Antibody Fv variants against the UPF0125 protein FPL11_09095

The target was FPL11_09095, a UPF0125 protein from Gammaproteobacteria. The site spanned several strands and their neighbouring loops, a surface that mixed charged side chains with aromatic and small nonpolar ones.

Target sequence: MAADHRHGPDDWIDVEVAYARPDRQWLIALRVQAGTTARAAVEQSGLLDDIPELDIDAAGVGIFAEPVSAETPLAPGDRVEVYRPLQIDPKAQRRHRARAQRQAQKR

Starting antibody Fv: VH: QVQLVQSGAEVKKPGASVKVSCKASGYTFTSGAIHWVRQAPGQGLEWMGRIDPIGGGAKYAPRLQDRVTMTRDTSTSTVYMELSSLRSEDTAVYYCARHLFSGLAYWGQGTTVTVSS VL: DVVMTQSPLSLPVTLGQPASISCKSSQSLVFLNDFIFFNWFQQRPGQSPRRLIYWLSKRDSGVPDRFSGSGSGTDFTLKISRVEAEDVGVYYCMQSAQALLTFGQGTRLEIK

Modelled complex:
Amino acid sequence: MAADHRHGPDDWIDVEVAYARPDRQWLIALRVQAGTTARAAVEQSGLLDDIPELDIDAAGVGIFAEPVSAETPLAPGDRVEVYRPLQIDPKAQRRHRARAQRQAQKR
Amino acid sequence: QVQLVQSGAEVKKPGASVKVSCKASGYTFTSGAIHWVRQAPGQGLEWMGRIDPIGGGAKYAPRLQDRVTMTRDTSTSTVYMELSSLRSEDTAVYYCARHLFSGLAYWGQGTTVTVSS
Amino acid sequence: DVVMTQSPLSLPVTLGQPASISCKSSQSLVFLNDFIFFNWFQQRPGQSPRRLIYWLSKRDSGVPDRFSGSGSGTDFTLKISRVEAEDVGVYYCMQSAQALLTFGQGTRLEIK
Repeated sequence: MAADHRHGPDDWIDVEVAYARPDRQWLIALRVQAGTTARAAVEQSGLLDDIPELDIDAAGVGIFAEPVSAETPLAPGDRVEVYRPLQIDPKAQRRHRARAQRQAQKR
Repeated sequence: QVQLVQSGAEVKKPGASVKVSCKASGYTFTSGAIHWVRQAPGQGLEWMGRIDPIGGGAKYAPRLQDRVTMTRDTSTSTVYMELSSLRSEDTAVYYCARHLFSGLAYWGQGTTVTVSS
Repeated sequence: DVVMTQSPLSLPVTLGQPASISCKSSQSLVFLNDFIFFNWFQQRPGQSPRRLIYWLSKRDSGVPDRFSGSGSGTDFTLKISRVEAEDVGVYYCMQSAQALLTFGQGTRLEIK
């Protein structure tokens, strides 16, 4: 989301996309336009080409270890973290989703 | 080539405020966040916060959030850190640093702020 | 807050000998089983900090290959294979797994 009229969505920002399994990490540095969402950054990173079965809506995403909506616009220096699909009980899963909704409202 | 040049040393009395500047060059100013880190004499490094140069939004260390304000001026590629209600324990060298690769890649030369009664 | 604890805090070393600095985090930096975002910095006397290692083990530009970083979970290590006179200074670890960055207390490396 580009709210500053002096610097529009054509500005480029440095961000990272990260995904990890116990045996491997994907850490991808990329430059995206200001206003790019977490979802769009993951898509532009090429991560989903390497792991076509990864569903970011089911897995969820975070920024610096805080869950956020995939539609969250990125700031310069943000690191988008794609979570692993965890086998967690429904109560724990609700807590993760509730936290992500609260963080999105705060941003 | 990347440079962060900070304003000069300051001497302040308790209760005053200080505003330190950090001018960036050698890269696209709006492409990366700027952090502030301070170091009291003989002590380690303490993260104070960071500022998003595009939107001007900042995130502060909880211990300082009531007294610190970070701003930027994109026309001069400069960020500012203002610390209010100064105390003697705020005596430190204050550094700005550019965020890159999940770390603090480039550091300013530091600005000594001395708070004495 | 993630507390980073370095040891030793003072490290006298003979020139040409190896050195090893430990850093331990108060919680796993593999938050949600995903990530190790960990850095080492060097601060020479009278100078600003300089990044040595980022992303756990990647040497920054211009950093000699005698420096190496490693670790997992909560235990991290910086090694200097052969200490040189220019290595005198204070070394700091830092976690960047979270937005709130935290540093170790520092390890002062001195030549005996």

Every binding outcome here came from scoring the interface of a predicted structure, so neither structures nor outcomes were measured. Binder residues carry H: for the heavy chain or L: for the light, and target residues have no prefix. Numbering runs sequentially along each chain. Each trial modified the best design so far, the incumbent, and was compared with it.

Trial 1 changed L:Asp34 to Tyr in CDR-L1, where the aspartate had formed a salt bridge with Arg84. Computed binding went up sharply, and the variant became the incumbent. The tyrosine lay against Ala20 and made a backbone hydrogen bond to Gln25. An aromatic ring probably suited this strand surface better than a carboxylate, which is costly to remove from water.

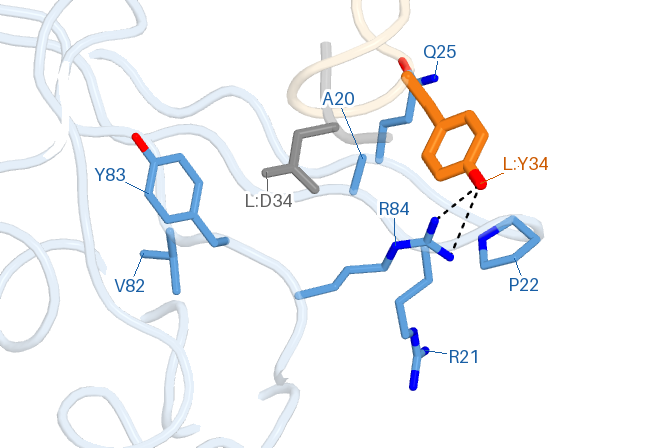
L:Asp34 to Tyr near Ala20, Gln25 and Arg84, with the old side chain gray, the new one orange and target residues blue. Dashes in these pictures mark polar contacts in a single prediction; the text counts only contacts that most of the models share.

Trial 2 combined H:His99 to Phe with L:Ser96 to Met. The histidine had touched Phe64 and Gly77, hydrogen bonding to the latter's backbone, while the serine's backbone bonded to Arg79. The pair was predicted to be tolerated, with no gain, and the incumbent stood. Both new side chains met Phe64, but the Gly77 bond disappeared, as did the salt bridge from H:Arg50 to Asp78. Added nonpolar contact may have offset these losses.

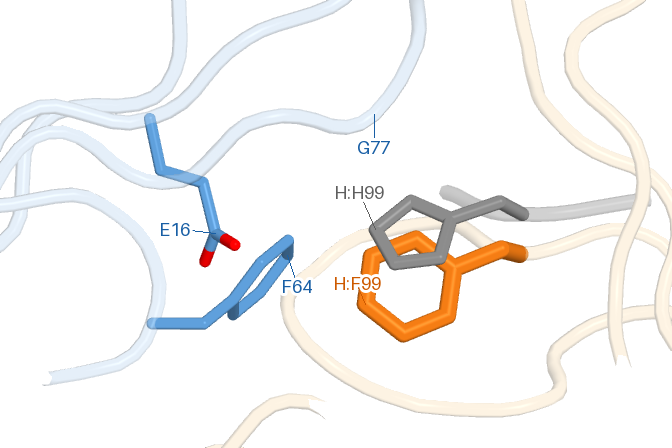
H:His99 to Phe beside Glu16, Phe64 and Gly77.

Trial 3 changed H:Arg98 to Tyr and H:Ser102 to Asp in CDR-H3. The arginine had paired with Asp14, and the serine had hydrogen bonded to Glu16 and Arg79. This variant was a poorer predicted binder and was dropped. H:Tyr98 hydrogen bonded to Asp14 and H:Asp102 formed a salt bridge with Arg79, but L:Trp55 lost its bond to Glu16. Placing an acid beside Glu16 may have cost more than the new bridge returned.

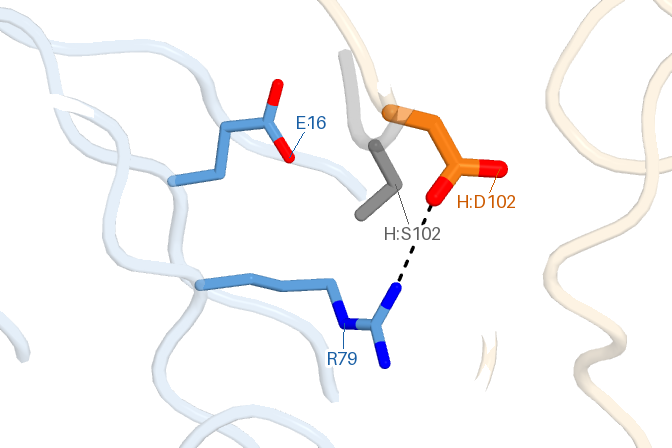
H:Ser102 to Asp with Glu16 and Arg79, the earlier binder superimposed on the new pose.

Trial 4 changed H:Phe101 to Trp, enlarging a ring that had rested on Ala29. Computed binding held level, so the phenylalanine stayed. The indole reached Asp14 and Glu16 as well, but covering acidic residues with a ring apparently offered little.

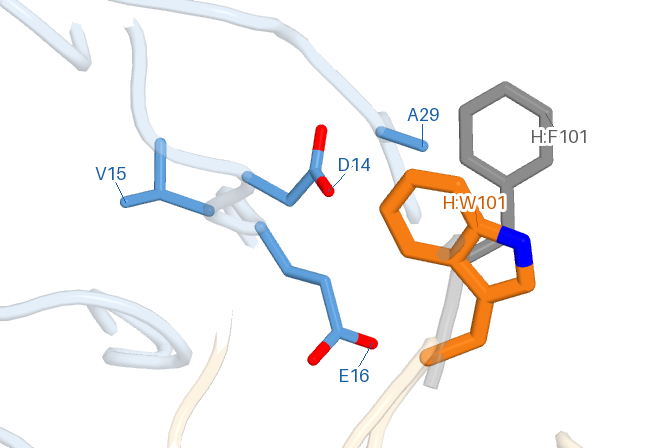
H:Phe101 to Trp among Asp14, Glu16 and Ala29.

Trial 5 joined H:Gly32 to Met with L:Ser96 to Ala. The glycine, in CDR-H1, had only grazed Pro76, and the serine had held Arg79 through its backbone. The variant was predicted to bind better, and both substitutions were carried forward. Methionine settled against Asp14 and Gly77 and alanine kept the backbone bond, although H:Arg98 lost its salt bridge. Filling the space beside the glycine was a plausible cause, but neither substitution was tested alone.

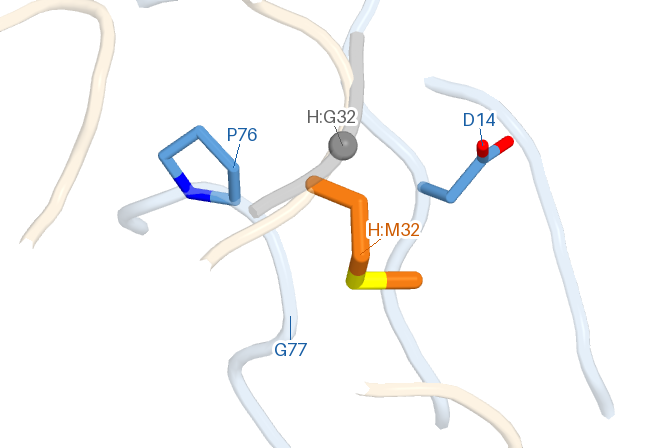
H:Gly32 to Met with Asp14, Pro76 and Gly77.

Trial 6 changed H:Pro53 to Thr in CDR-H2, where the proline had leaned on Pro76. Predicted binding was much the same, and the incumbent remained. Threonine scarcely reached Pro76, suggesting that this contact mattered little.

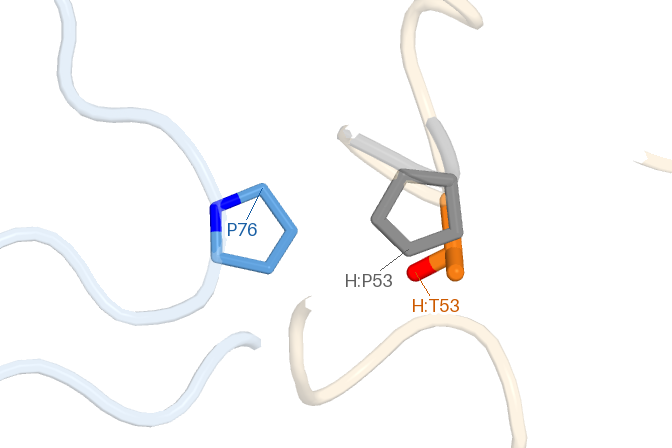
H:Pro53 to Thr next to Pro76.

Trial 7 changed L:Phe31 to Leu in CDR-L1, replacing a ring that had touched Tyr83 in the incumbent. The substitution was predicted to be advantageous and was kept. Leucine contacted Ala65 instead, while L:Leu32 gained Ala18 and H:Ile54 gained Asp11 and Ala34. Backbone bonds from CDR-H3 to Glu16 were lost. The smaller side chain may have let the whole Fv settle differently.

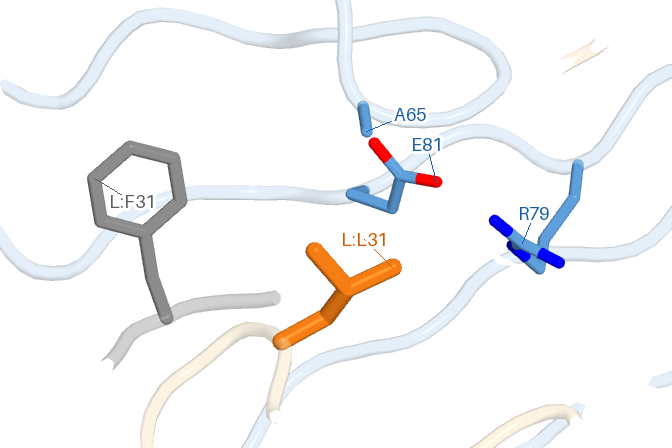
L:Phe31 to Leu near Ala65, Arg79 and Glu81, the earlier binder superimposed on the new pose.

Trial 8 changed H:Met32 to Gly and H:His99 to Asp. Both old residues had contacted Gly77, the histidine also bonding to its backbone and touching Phe64. Computed binding went down steeply, and the pair was discarded. Both replacements made only faint contact, and H:Arg50 lost its bridge to Asp78. Stripping the packing from this loop while adding an acid near Asp78 probably explained the fall, though the two effects could not be separated.

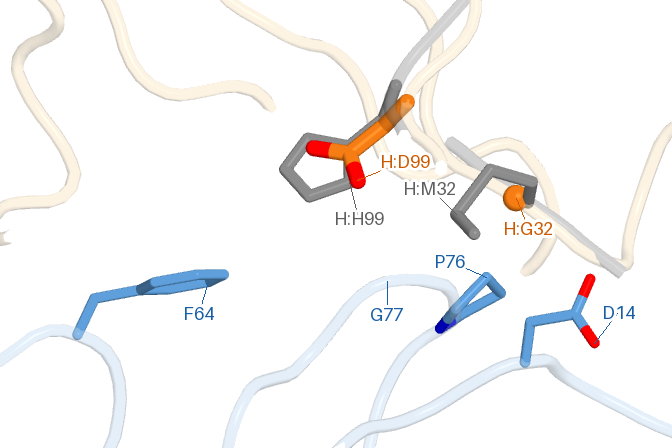
H:His99 to Asp and H:Met32 to Gly with Asp14, Phe64, Pro76 and Gly77.

Trial 9 changed L:Ala99 to Ser in CDR-L3, at a contact with Phe64. It was predicted to be tolerated but was not adopted. Serine preserved the contact, presumably because it was similarly small.

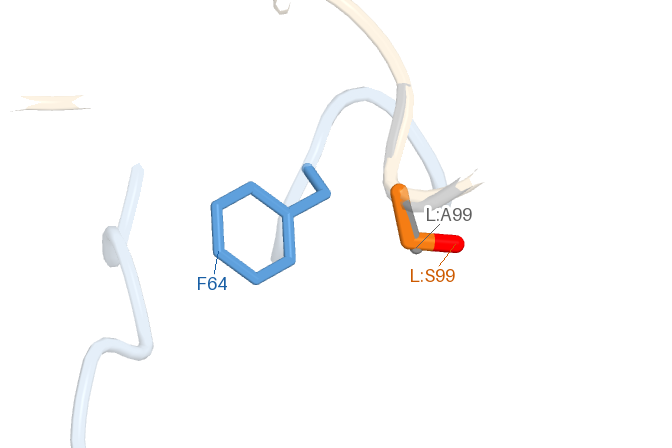
L:Ala99 to Ser beside Phe64.

Trial 10 paired H:Thr30 to Tyr with L:Ala97 to Met. The threonine had hydrogen bonded to the backbone of Asp10, and the alanine's backbone to Arg79. The variant was predicted to bind worse and was set aside. Methionine retained the Arg79 bond, whereas tyrosine gave up Asp10 and merely brushed Trp12, Ile13 and Pro76. That poor exchange may have been responsible, though the methionine's bulk could also have contributed.

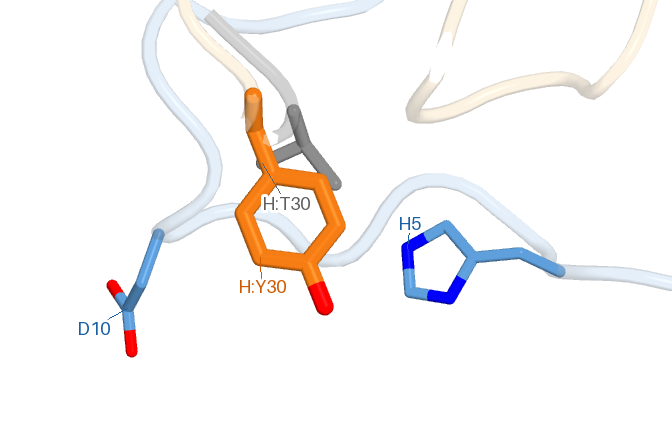
H:Thr30 to Tyr near His5 and Asp10.

Trial 11 changed H:Ile54 to Tyr, where isoleucine had nestled among Asp11, Ile13, Ala34 and Pro76. Computed binding hardly moved, leaving the incumbent in place. Tyrosine touched Asp10 and Ala34, and H:Arg50 lost Phe64 and Asp78. The contacts did not explain why this cost so little.

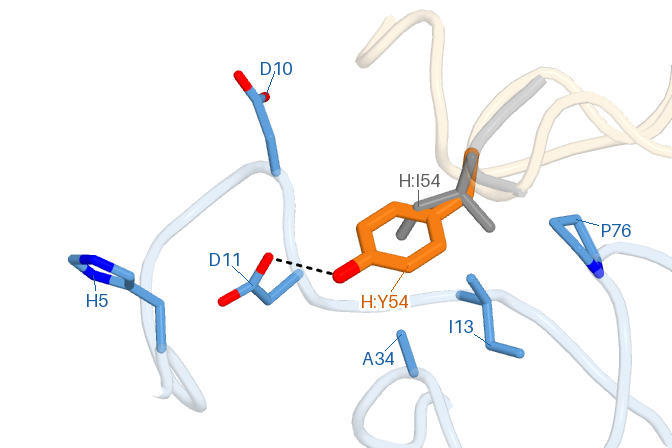
H:Ile54 to Tyr with Asp10, Asp11, Ile13, Ala34 and Pro76.

Trial 12 changed L:Gln98 to Asp, at a position that had only skimmed Phe64. The result was an equivalent predicted binder and was not retained. Aspartate stayed at the fringe of Phe64, Ala65 and Arg79, probably too loosely engaged for its charge to matter.

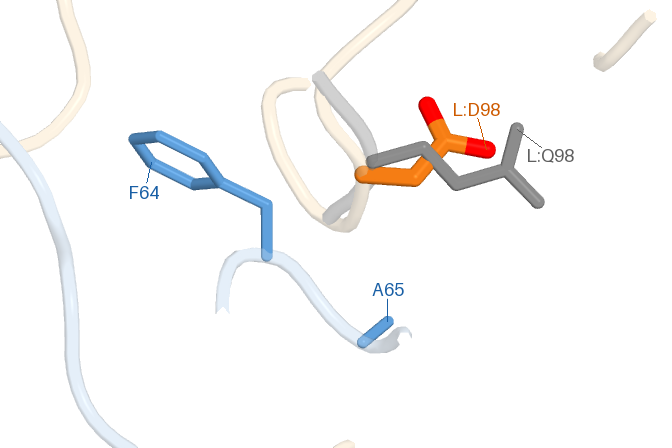
L:Gln98 to Asp near Phe64 and Ala65.

Trial 13 combined H:Met32 to Leu with H:Phe101 to Ile. The methionine had rested on Gly77, while the phenylalanine by then made just glancing contact with Glu16. Computed binding went down, and the incumbent stood. Leucine met Asp14 in place of Gly77, and isoleucine remained marginal. A branched side chain may have fitted the loop less well than flexible methionine, although the effect was not isolated.

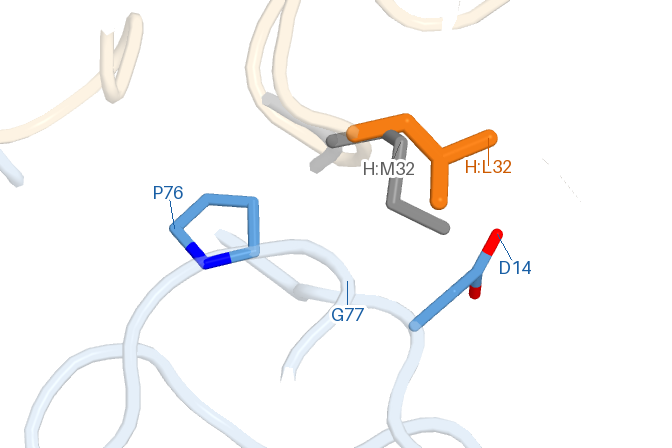
H:Met32 to Leu with Asp14, Pro76 and Gly77.

Trial 14 changed L:Phe37 to Val and L:Ala99 to Arg. The phenylalanine had spanned Leu27 and Arg79, and the alanine had touched Phe64. The pair was predicted to be severely damaging and was rejected. Valine no longer reached Leu27, while arginine kept Phe64 and added a salt bridge to Asp78. Lost hydrophobic cover, the burden of fitting a long charged side chain, or both probably outweighed that bridge.

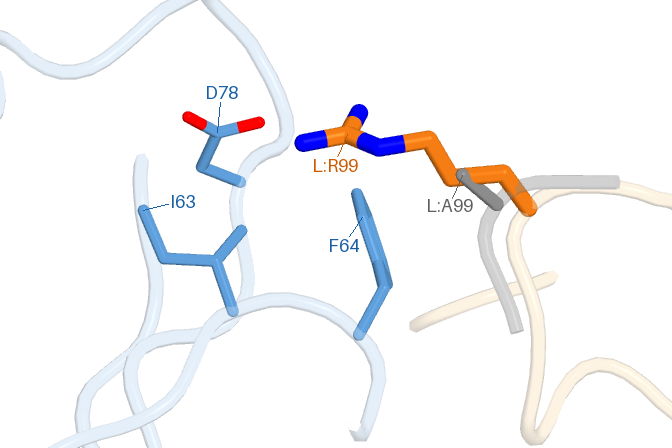
L:Ala99 to Arg beside Ile63, Phe64 and Asp78.

Trial 15 changed L:Phe35 to Arg, where the ring had lain across Ala18, Tyr19, Ala20, Gln25 and Leu27. This gave a poorer predicted binder, so the phenylalanine stayed. Arginine found no stable contact, suggesting that this largely nonpolar patch had little to offer a charged group.

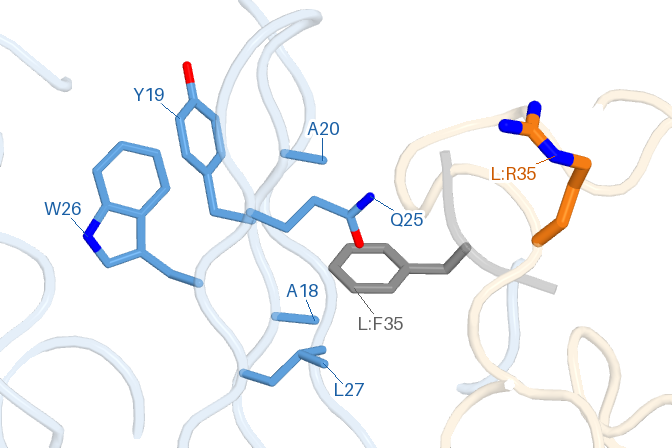
L:Phe35 to Arg with Ala18, Tyr19, Ala20, Gln25 and Leu27.

The best design overall came from trial 7 and carried L:Asp34 to Tyr, H:Gly32 to Met, L:Ser96 to Ala and L:Phe31 to Leu. It was predicted to bind far better than the start, and its interface was modelled with confidence.

Final sequence: VH: QVQLVQSGAEVKKPGASVKVSCKASGYTFTSMAIHWVRQAPGQGLEWMGRIDPIGGGAKYAPRLQDRVTMTRDTSTSTVYMELSSLRSEDTAVYYCARHLFSGLAYWGQGTTVTVSS VL: DVVMTQSPLSLPVTLGQPASISCKSSQSLVLLNYFIFFNWFQQRPGQSPRRLIYWLSKRDSGVPDRFSGSGSGTDFTLKISRVEAEDVGVYYCMQAAQALLTFGQGTRLEIK

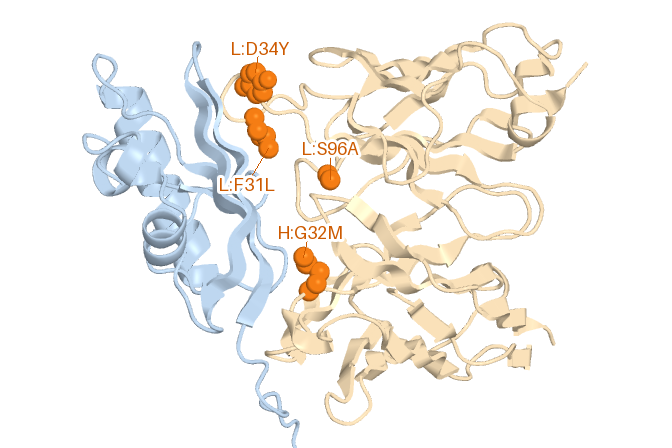
The final complex, with the target pale blue, the binder pale orange and side chains that differ from the start as orange spheres.

On this target, the predictions favored an aromatic and aliphatic CDR-L1. The clearest evidence supported tyrosine at L:34 beside Gln25, leucine at L:31 against Ala65, and phenylalanine at L:35 over Ala18, Tyr19 and Leu27. Paired substitutions also pointed, less directly, to phenylalanine at L:37, methionine at H:32 against Gly77, and a ring such as histidine at H:99 between Phe64 and Gly77. Arg79 was held by the small, neutral H:Ser102 and by the backbones of L:96 and L:97, where alanine sufficed. H:53, H:54 and L:98 accepted the alternatives tried, as H:101 did tryptophan and L:99 did serine.

The predictions disfavored trading close packing for charge, particularly at L:35 and probably at H:99, and paired substitutions that shrank H:32 or L:37 fared much worse. New salt bridges to Asp78 or Arg79 did not rescue the variants that carried them.